# Fitting a minibinder to a Xanthomonadaceae NYN domain

How do you cover an oily patch without stranding the charges around it? That is the problem at this site on a NYN domain-containing protein from Xanthomonadaceae, where methionines and a phenylalanine lie among arginines, lysines and acidic residues.

Target sequence: MGMHRRFAVLLDAGFVKRKLKSSGEVSANRIQQLVEAIRKHECLQDSLLHRVYYYDAAPLGRSVEQPVTGEVIEYDKTPVFQSNVALVRDVAKLPHFALRQGECSHDGWMAKFKSLKSAGNYDAGSDTLKLKSSDLKPVIKQKGVDMRIGMDIAALTLKKHVEVIVLVTADSDFIPAMKFARREGAQLYLFSLGHGTKEDVVENADLMIVSTAKSLMDALAA

Starting binder, 88 residues: GELERQVMAKLKELLAIAEKGEKAPDADLARVLWDIQDLAFATEDPNPPPEVLKARNAFYDLAIRFFKLPGGKATHKDLADLTREKMQ

A model of the two together, with the target as the first chain:
């Protein structure tokens, strides 16, 4: 056994699931395939996988009242909630995977832009708008994912567990953690899966891999 | 309860380190934040009880402040002040 560079893969699961959905099903098998494609990427040749961290938050697990109709929405009874629970259970069984699960909050409701424009046209000259229930969408936020990732990056680098952090996201909220990792001597590789990234995110990565999830997994099969 | 006592002990430790200012190594601050994280995420429950959620929210706020120290967007005094706030 020779001395190999070690790396960890940190998966922003919300981001990963969205990018996988665009080209197929979202399953533990496809998540594993994506990770295998990343492991086999040329930038990680001869490197040893330490661990894959999967950072997700379950969809909201409580009931919420729709503000226009008063209808109680039972989020924990939705197919989305149930499929997410099943997915997390399957992912937790994958080799080298460590699950990190945060929480969701319902932060109220917001009007859709087109709905506001239509309502304003009807009430020209008024300081009020009339909105239907279909004009509103819930504001559901995942809490703490970026800070769970950040502190694991700090642990991996300060404890010298890995030489390379592979981060799979496009979110600029990770820039402080990325800077921390690089300052502490780790290399930071960012896989954006084809998503547009801001210039300041690119500037804080040692390598930026822009290949889509499909392209990465297609190359694995070749 | 016991979680609140354990988190309070870690907040006191964090405060003491942050009050050293720029002399404090980032590793010492990070270690205490890991301890707080370990307490707040003893289980990976996405629907935690209020006591656990309070601990998680304190962790998030403190971690955000910690990561702003190297770029000068926050000071060690800012971290100390926030830690005192979380101790109330």

Nothing here has been measured: all structures and effects on binding are computed. Each mutant is made from, and compared with, the current lead, initially the starting binder.

## L33F

Should L33F be avoided?

Prediction: Yes, binding drops sharply. Leu33, in the binder's second helix, rests against target Met151. With phenylalanine there is no reliable binding pose, perhaps because the larger ring fits awkwardly.

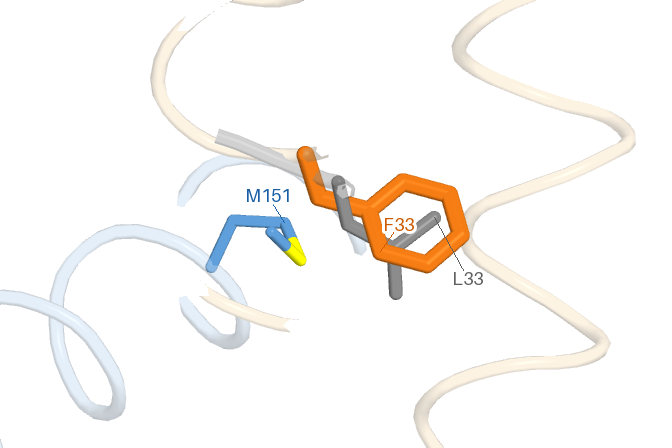
L33F beside target Met151, with the old side chain gray, the new one orange and the target blue. In every panel, a dashed line is a polar contact in that particular model; a bond that most other predictions lack is treated as absent in the text.

## L33F+N57S+F67W

Could L33F+N57S+F67W give the binder a tighter hold?

Prediction: No, a looser one. Phe33 still touches target Met151, and position 57, in the third helix, has no lasting contact either way. Trp67 keeps the partners of Phe67 and adds target Ala154, but binder Glu44 loses its salt bridge to target Arg148. No single substitution can be blamed.

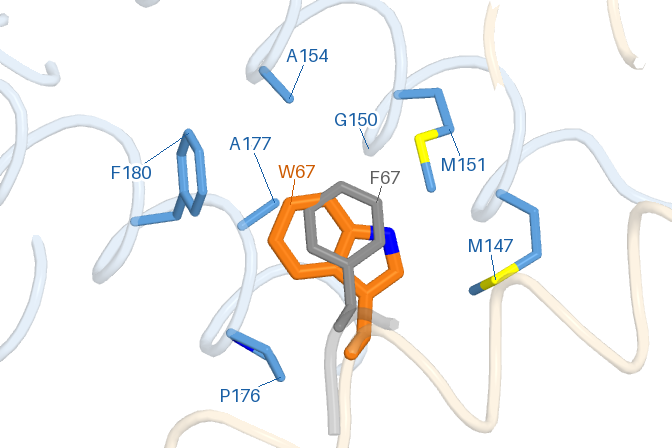
F67W among target Met147, Met151, Ala154 and Phe180.

## R56A

Does R56A improve affinity for the target?

Prediction: No, affinity falls steeply. Arg56, in the binder's third helix, forms a salt bridge with target Glu103. Alanine gives up both charge and bulk, and either loss might explain why the mutant fails to dock convincingly.

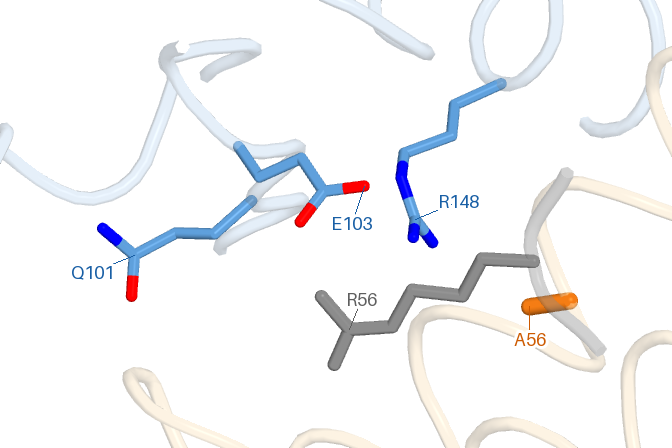
R56A near target Gln101, Glu103 and Arg148.

## F59I

Is F59I one to avoid?

Prediction: Yes, binding is much weaker. Phe59, in the binder's third helix, lies against target Met147 and Met151. Isoleucine leaves the complex poorly defined, suggesting that a smaller, branched side chain cannot replace the ring's broad face.

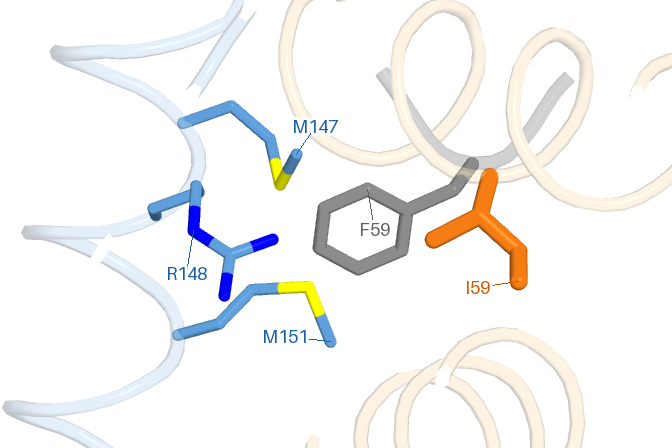
F59I beside target Met147, Arg148 and Met151.

## I64R

Could I64R tighten the binder's grip?

Prediction: Yes, the grip tightens. Ile64, in the binder's third helix, touches target Met147. Arginine preserves that contact and adds a salt bridge to target Asp146, so a long carbon stem with a charged tip seems to suit this spot. This mutant becomes the current lead.

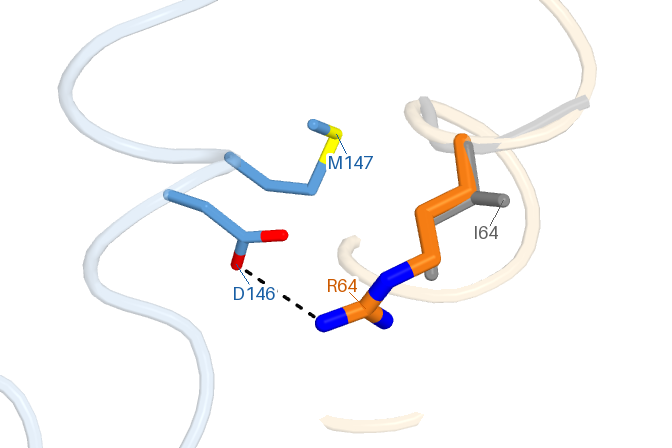
I64R with target Asp146 and Met147.

## R56P

Would R56P raise affinity?

Prediction: No, affinity drops heavily. The arginine that pairs with target Glu103 is gone, and no dependable pose emerges. Proline lacks a backbone amide hydrogen, so it may also distort the binder's third helix.

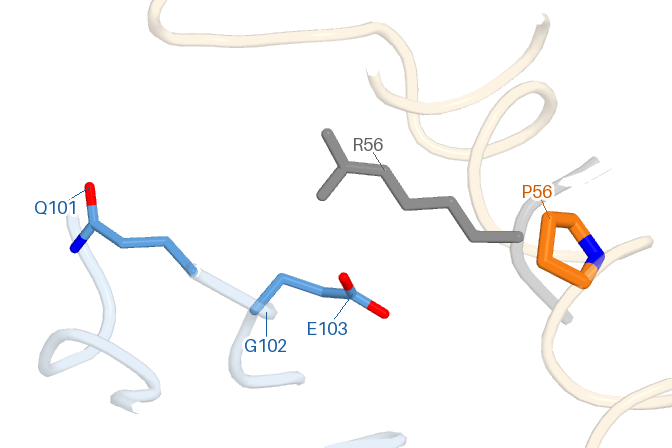
R56P overlaid on the current lead's pose, near target Gln101, Gly102 and Glu103.

## F41H

Should we steer clear of F41H?

Prediction: Yes, binding suffers badly. Phe41, in the binder's second helix, lies against target Arg148. Histidine is aromatic too, but smaller and more polar, which may be why the mutant has no clear placement on the target.

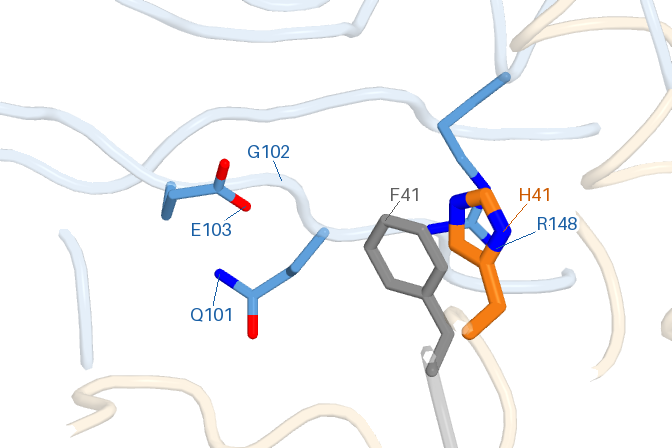
F41H overlaid on the current lead's pose, near target Glu103 and Arg148.

## P46Y

Might P46Y strengthen the hold?

Prediction: No, the hold is far looser. Pro46, in a binder loop, touches target Ala58. With tyrosine the docking becomes uncertain; the loop may need proline's rigidity or lack room for a large ring.

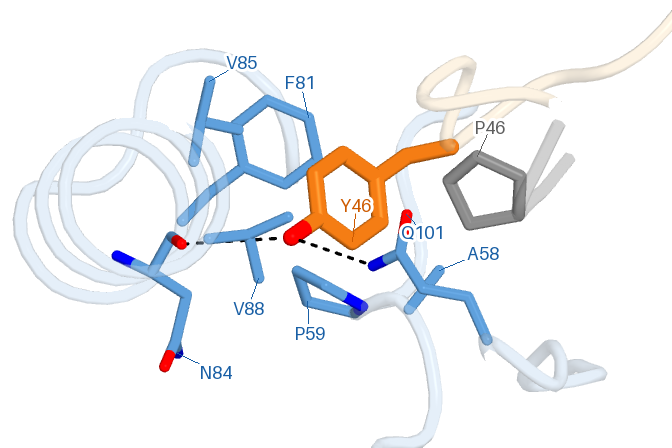
P46Y among target Ala58, Phe81, Val85 and Gln101.

## F41Q

Does affinity improve with F41Q?

Prediction: No, it declines sharply. Glutamine replaces the ring that covers target Arg148 with a flexible, polar chain. No trustworthy pose results, plausibly because that flat packing surface is missing.

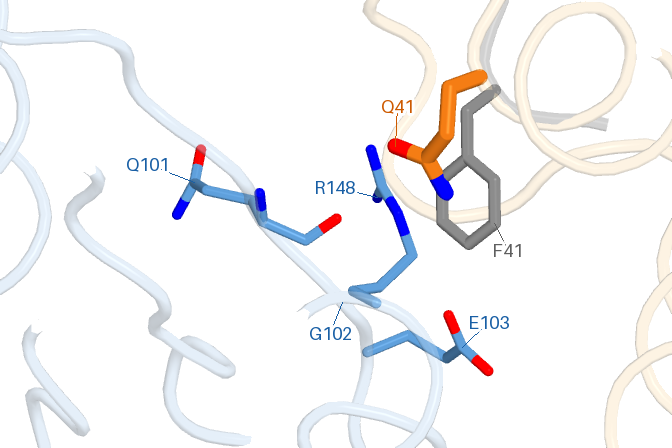
F41Q overlaid on the current lead's pose, near target Gln101 and Arg148.

## A30R+W34Y+F67H

Should A30R+W34Y+F67H be avoided?

Prediction: Yes, binding falls a long way. In the current lead, Ala30 grazes target Met151 and Leu158, Trp34 hydrogen-bonds to the Met151 backbone, and Phe67 nestles among target residues including Met147 and Phe180. The mutant has no credible docking. Extra charge and polarity on this oily surface may be responsible, though the substitutions' effects cannot be separated.

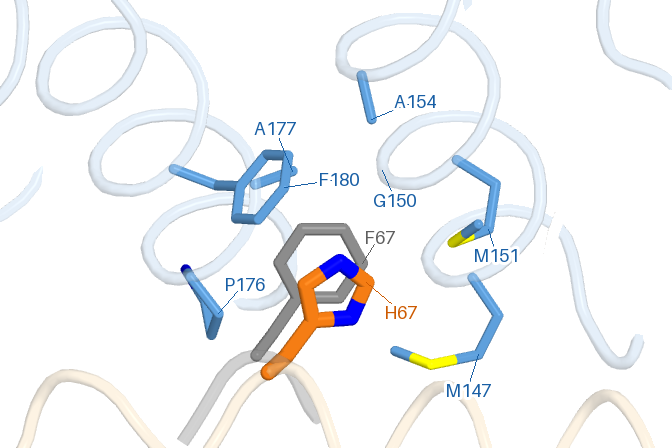
F67H among target Met147, Met151, Pro176 and Phe180.

## F41E

Could F41E give a firmer hold?

Prediction: No, a much weaker one. Glutamate could in principle pair with target Arg148, yet no settled pose appears. Together with histidine and glutamine, it suggests that binder position 41 needs a nonpolar face more than an opposite charge.

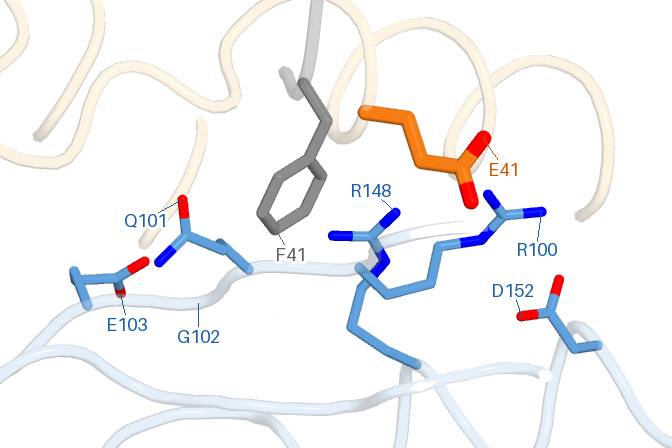
F41E overlaid on the current lead's pose, near target Arg100, Glu103, Arg148 and Asp152.

## F67Q

Is affinity any higher with F67Q?

Prediction: No, it is far lower. Binder Phe67 contacts target Met147, Gly150, Met151, Pro176, Ala177 and Phe180, whereas glutamine retains only Gly150. Binder Arg64 also loses its salt bridge. A polar amide is probably a poor match for this hydrophobic pocket.

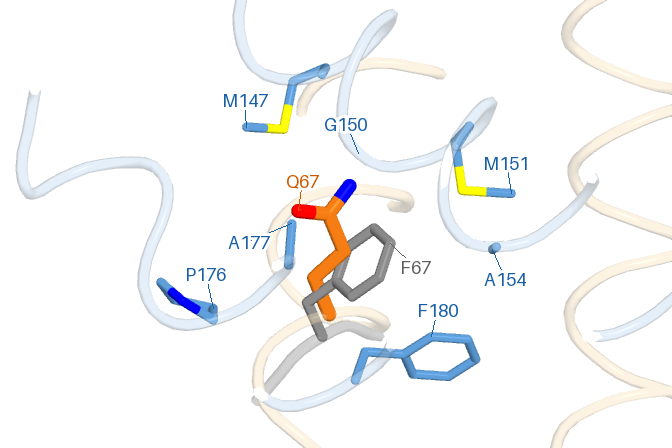
F67Q among target Met147, Gly150, Met151 and Phe180.

## F67L

Is F67L best avoided?

Prediction: No, it boosts binding. Leucine lets go of target Pro176 and Ala177 but keeps Met147, Gly150, Met151 and Phe180, apparently supplying the hydrophobic packing that glutamine lacks. Elsewhere, binder Pro46 moves from target Ala58 to Phe81, and binder Glu44 loses its hydrogen bond and salt bridge. These mixed changes do not clearly explain the gain. F67L joins I64R in the current lead.

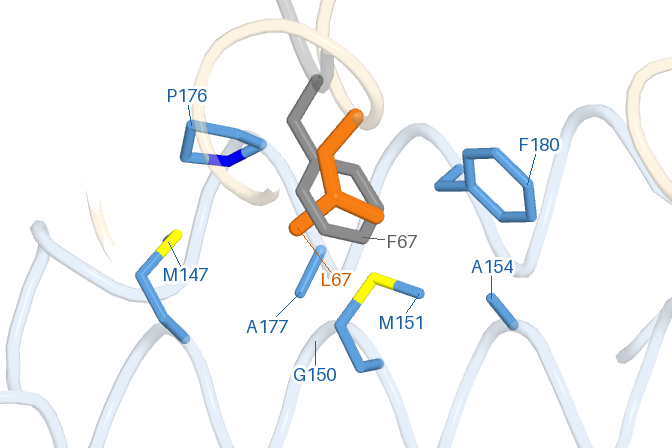
F67L among target Met147, Gly150, Met151 and Phe180.

## P70V

Could P70V secure a tighter hold?

Prediction: No, the hold loosens. Pro70, in the binder's third helix, touches target Phe180 and Arg183, while valine reaches only Phe180. That loss may outweigh gains elsewhere, such as binder Ala27 meeting target Leu158.

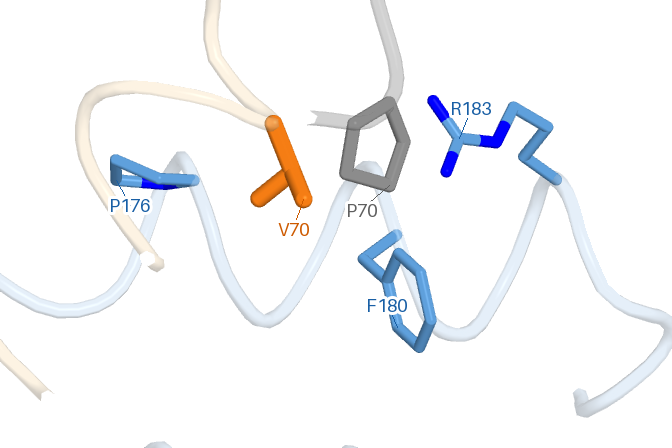
P70V beside target Pro176, Phe180 and Arg183.

## W34I+L67F+P70V

Does W34I+L67F+P70V improve affinity?

Prediction: Yes, affinity improves. Ile34, in the binder's second helix, gives up tryptophan's hydrogen bond and its contacts with target Ala154 and Lys159, but stays against Met151 and Ala155. Restored Phe67 trades target Phe180 for Pro176 and Ala177, while binder Val70 covers Pro176 and Phe180.

Since P70V alone is unfavorable, its effect probably depends on its neighbors, and no single substitution earns the credit. All three pass into the current lead.

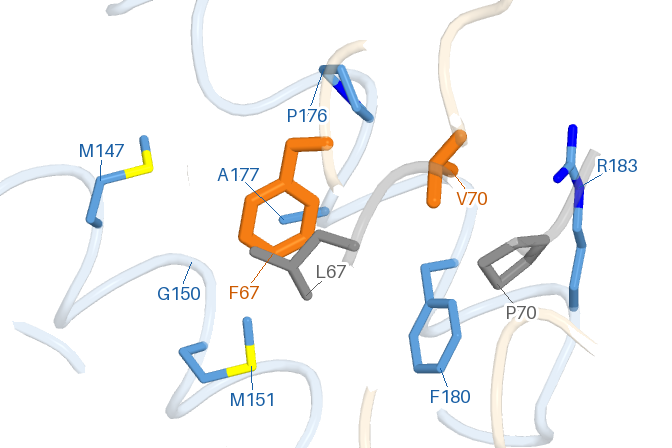
L67F+P70V among target Met147, Met151, Pro176, Ala177 and Phe180.

## R56Y

Should R56Y be avoided?

Prediction: Not necessarily; it's about neutral. Tyrosine only brushes target Glu103, so the salt bridge is lost, as are some contacts of binder Glu44 and Leu53. Given the alanine and proline results, bulk may matter more than charge here, although those mutants come from earlier leads. The current lead keeps Arg56.

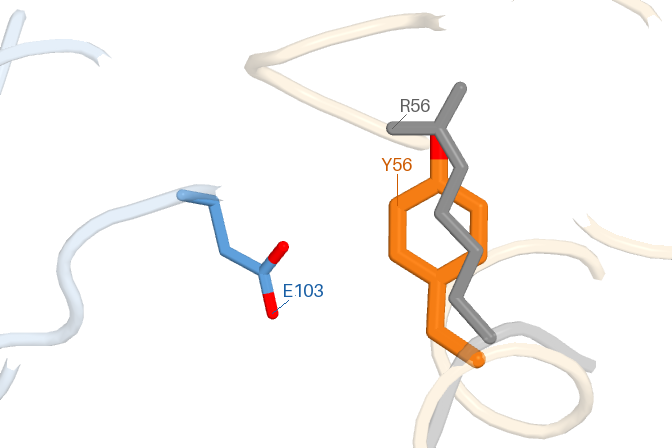
R56Y beside target Glu103.

## L53I

Could L53I make the grip tighter?

Prediction: No, it stays similar. Leu53, in the binder's third helix, leans on target Glu103, while isoleucine makes no persistent contact. A new hydrogen bond from binder Asn57 to target Lys143 may compensate. The current lead is unchanged.

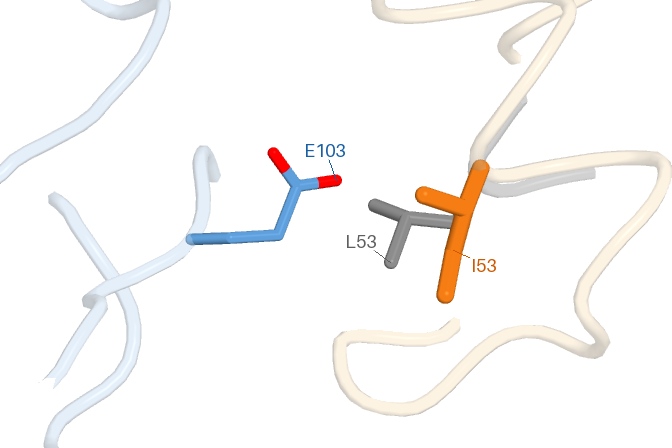
L53I beside target Glu103.

## What this target wants

The best design overall carries W34I+I64R+P70V and is predicted to bind far better than the start, with a well-defined modelled interface.

Final sequence: GELERQVMAKLKELLAIAEKGEKAPDADLARVLIDIQDLAFATEDPNPPPEVLKARNAFYDLARRFFKLVGGKATHKDLADLTREKMQ

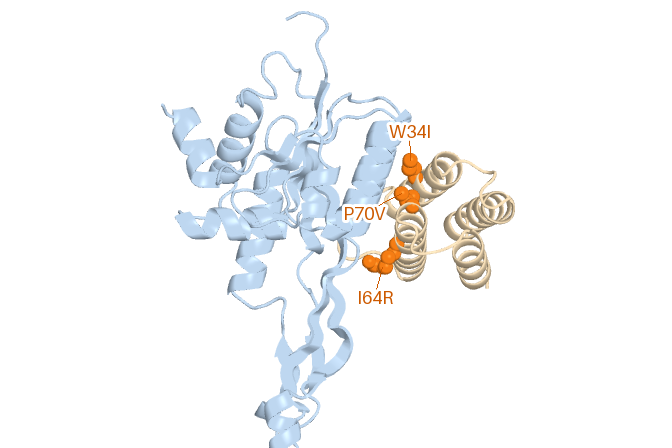
The final complex, with the target pale blue, the binder pale orange and the W34I+I64R+P70V side chains as orange spheres.

The predictions favor a hydrophobic center over target Met147, Met151 and Phe180. The binder supplies Leu33, the ring of Phe59 and a sizeable nonpolar side chain at 67: leucine alongside Trp34 and Pro70 or, better, phenylalanine alongside Ile34 and Val70.

Around that center, they favor binder Phe41 against target Arg148, proline at loop position 46, and a large side chain, arginine or tyrosine, at 56 near target Glu103. Arginine is preferred to isoleucine at binder position 64, although in the final complex it touches target Met147 without the salt bridge to Asp146. Binder position 53 accepts leucine or isoleucine.

The predictions argue against polar replacements at binder positions 41 and 67, alanine or proline at 56, phenylalanine at 33, tyrosine at 46, isoleucine at 59, and valine at 70 introduced on its own.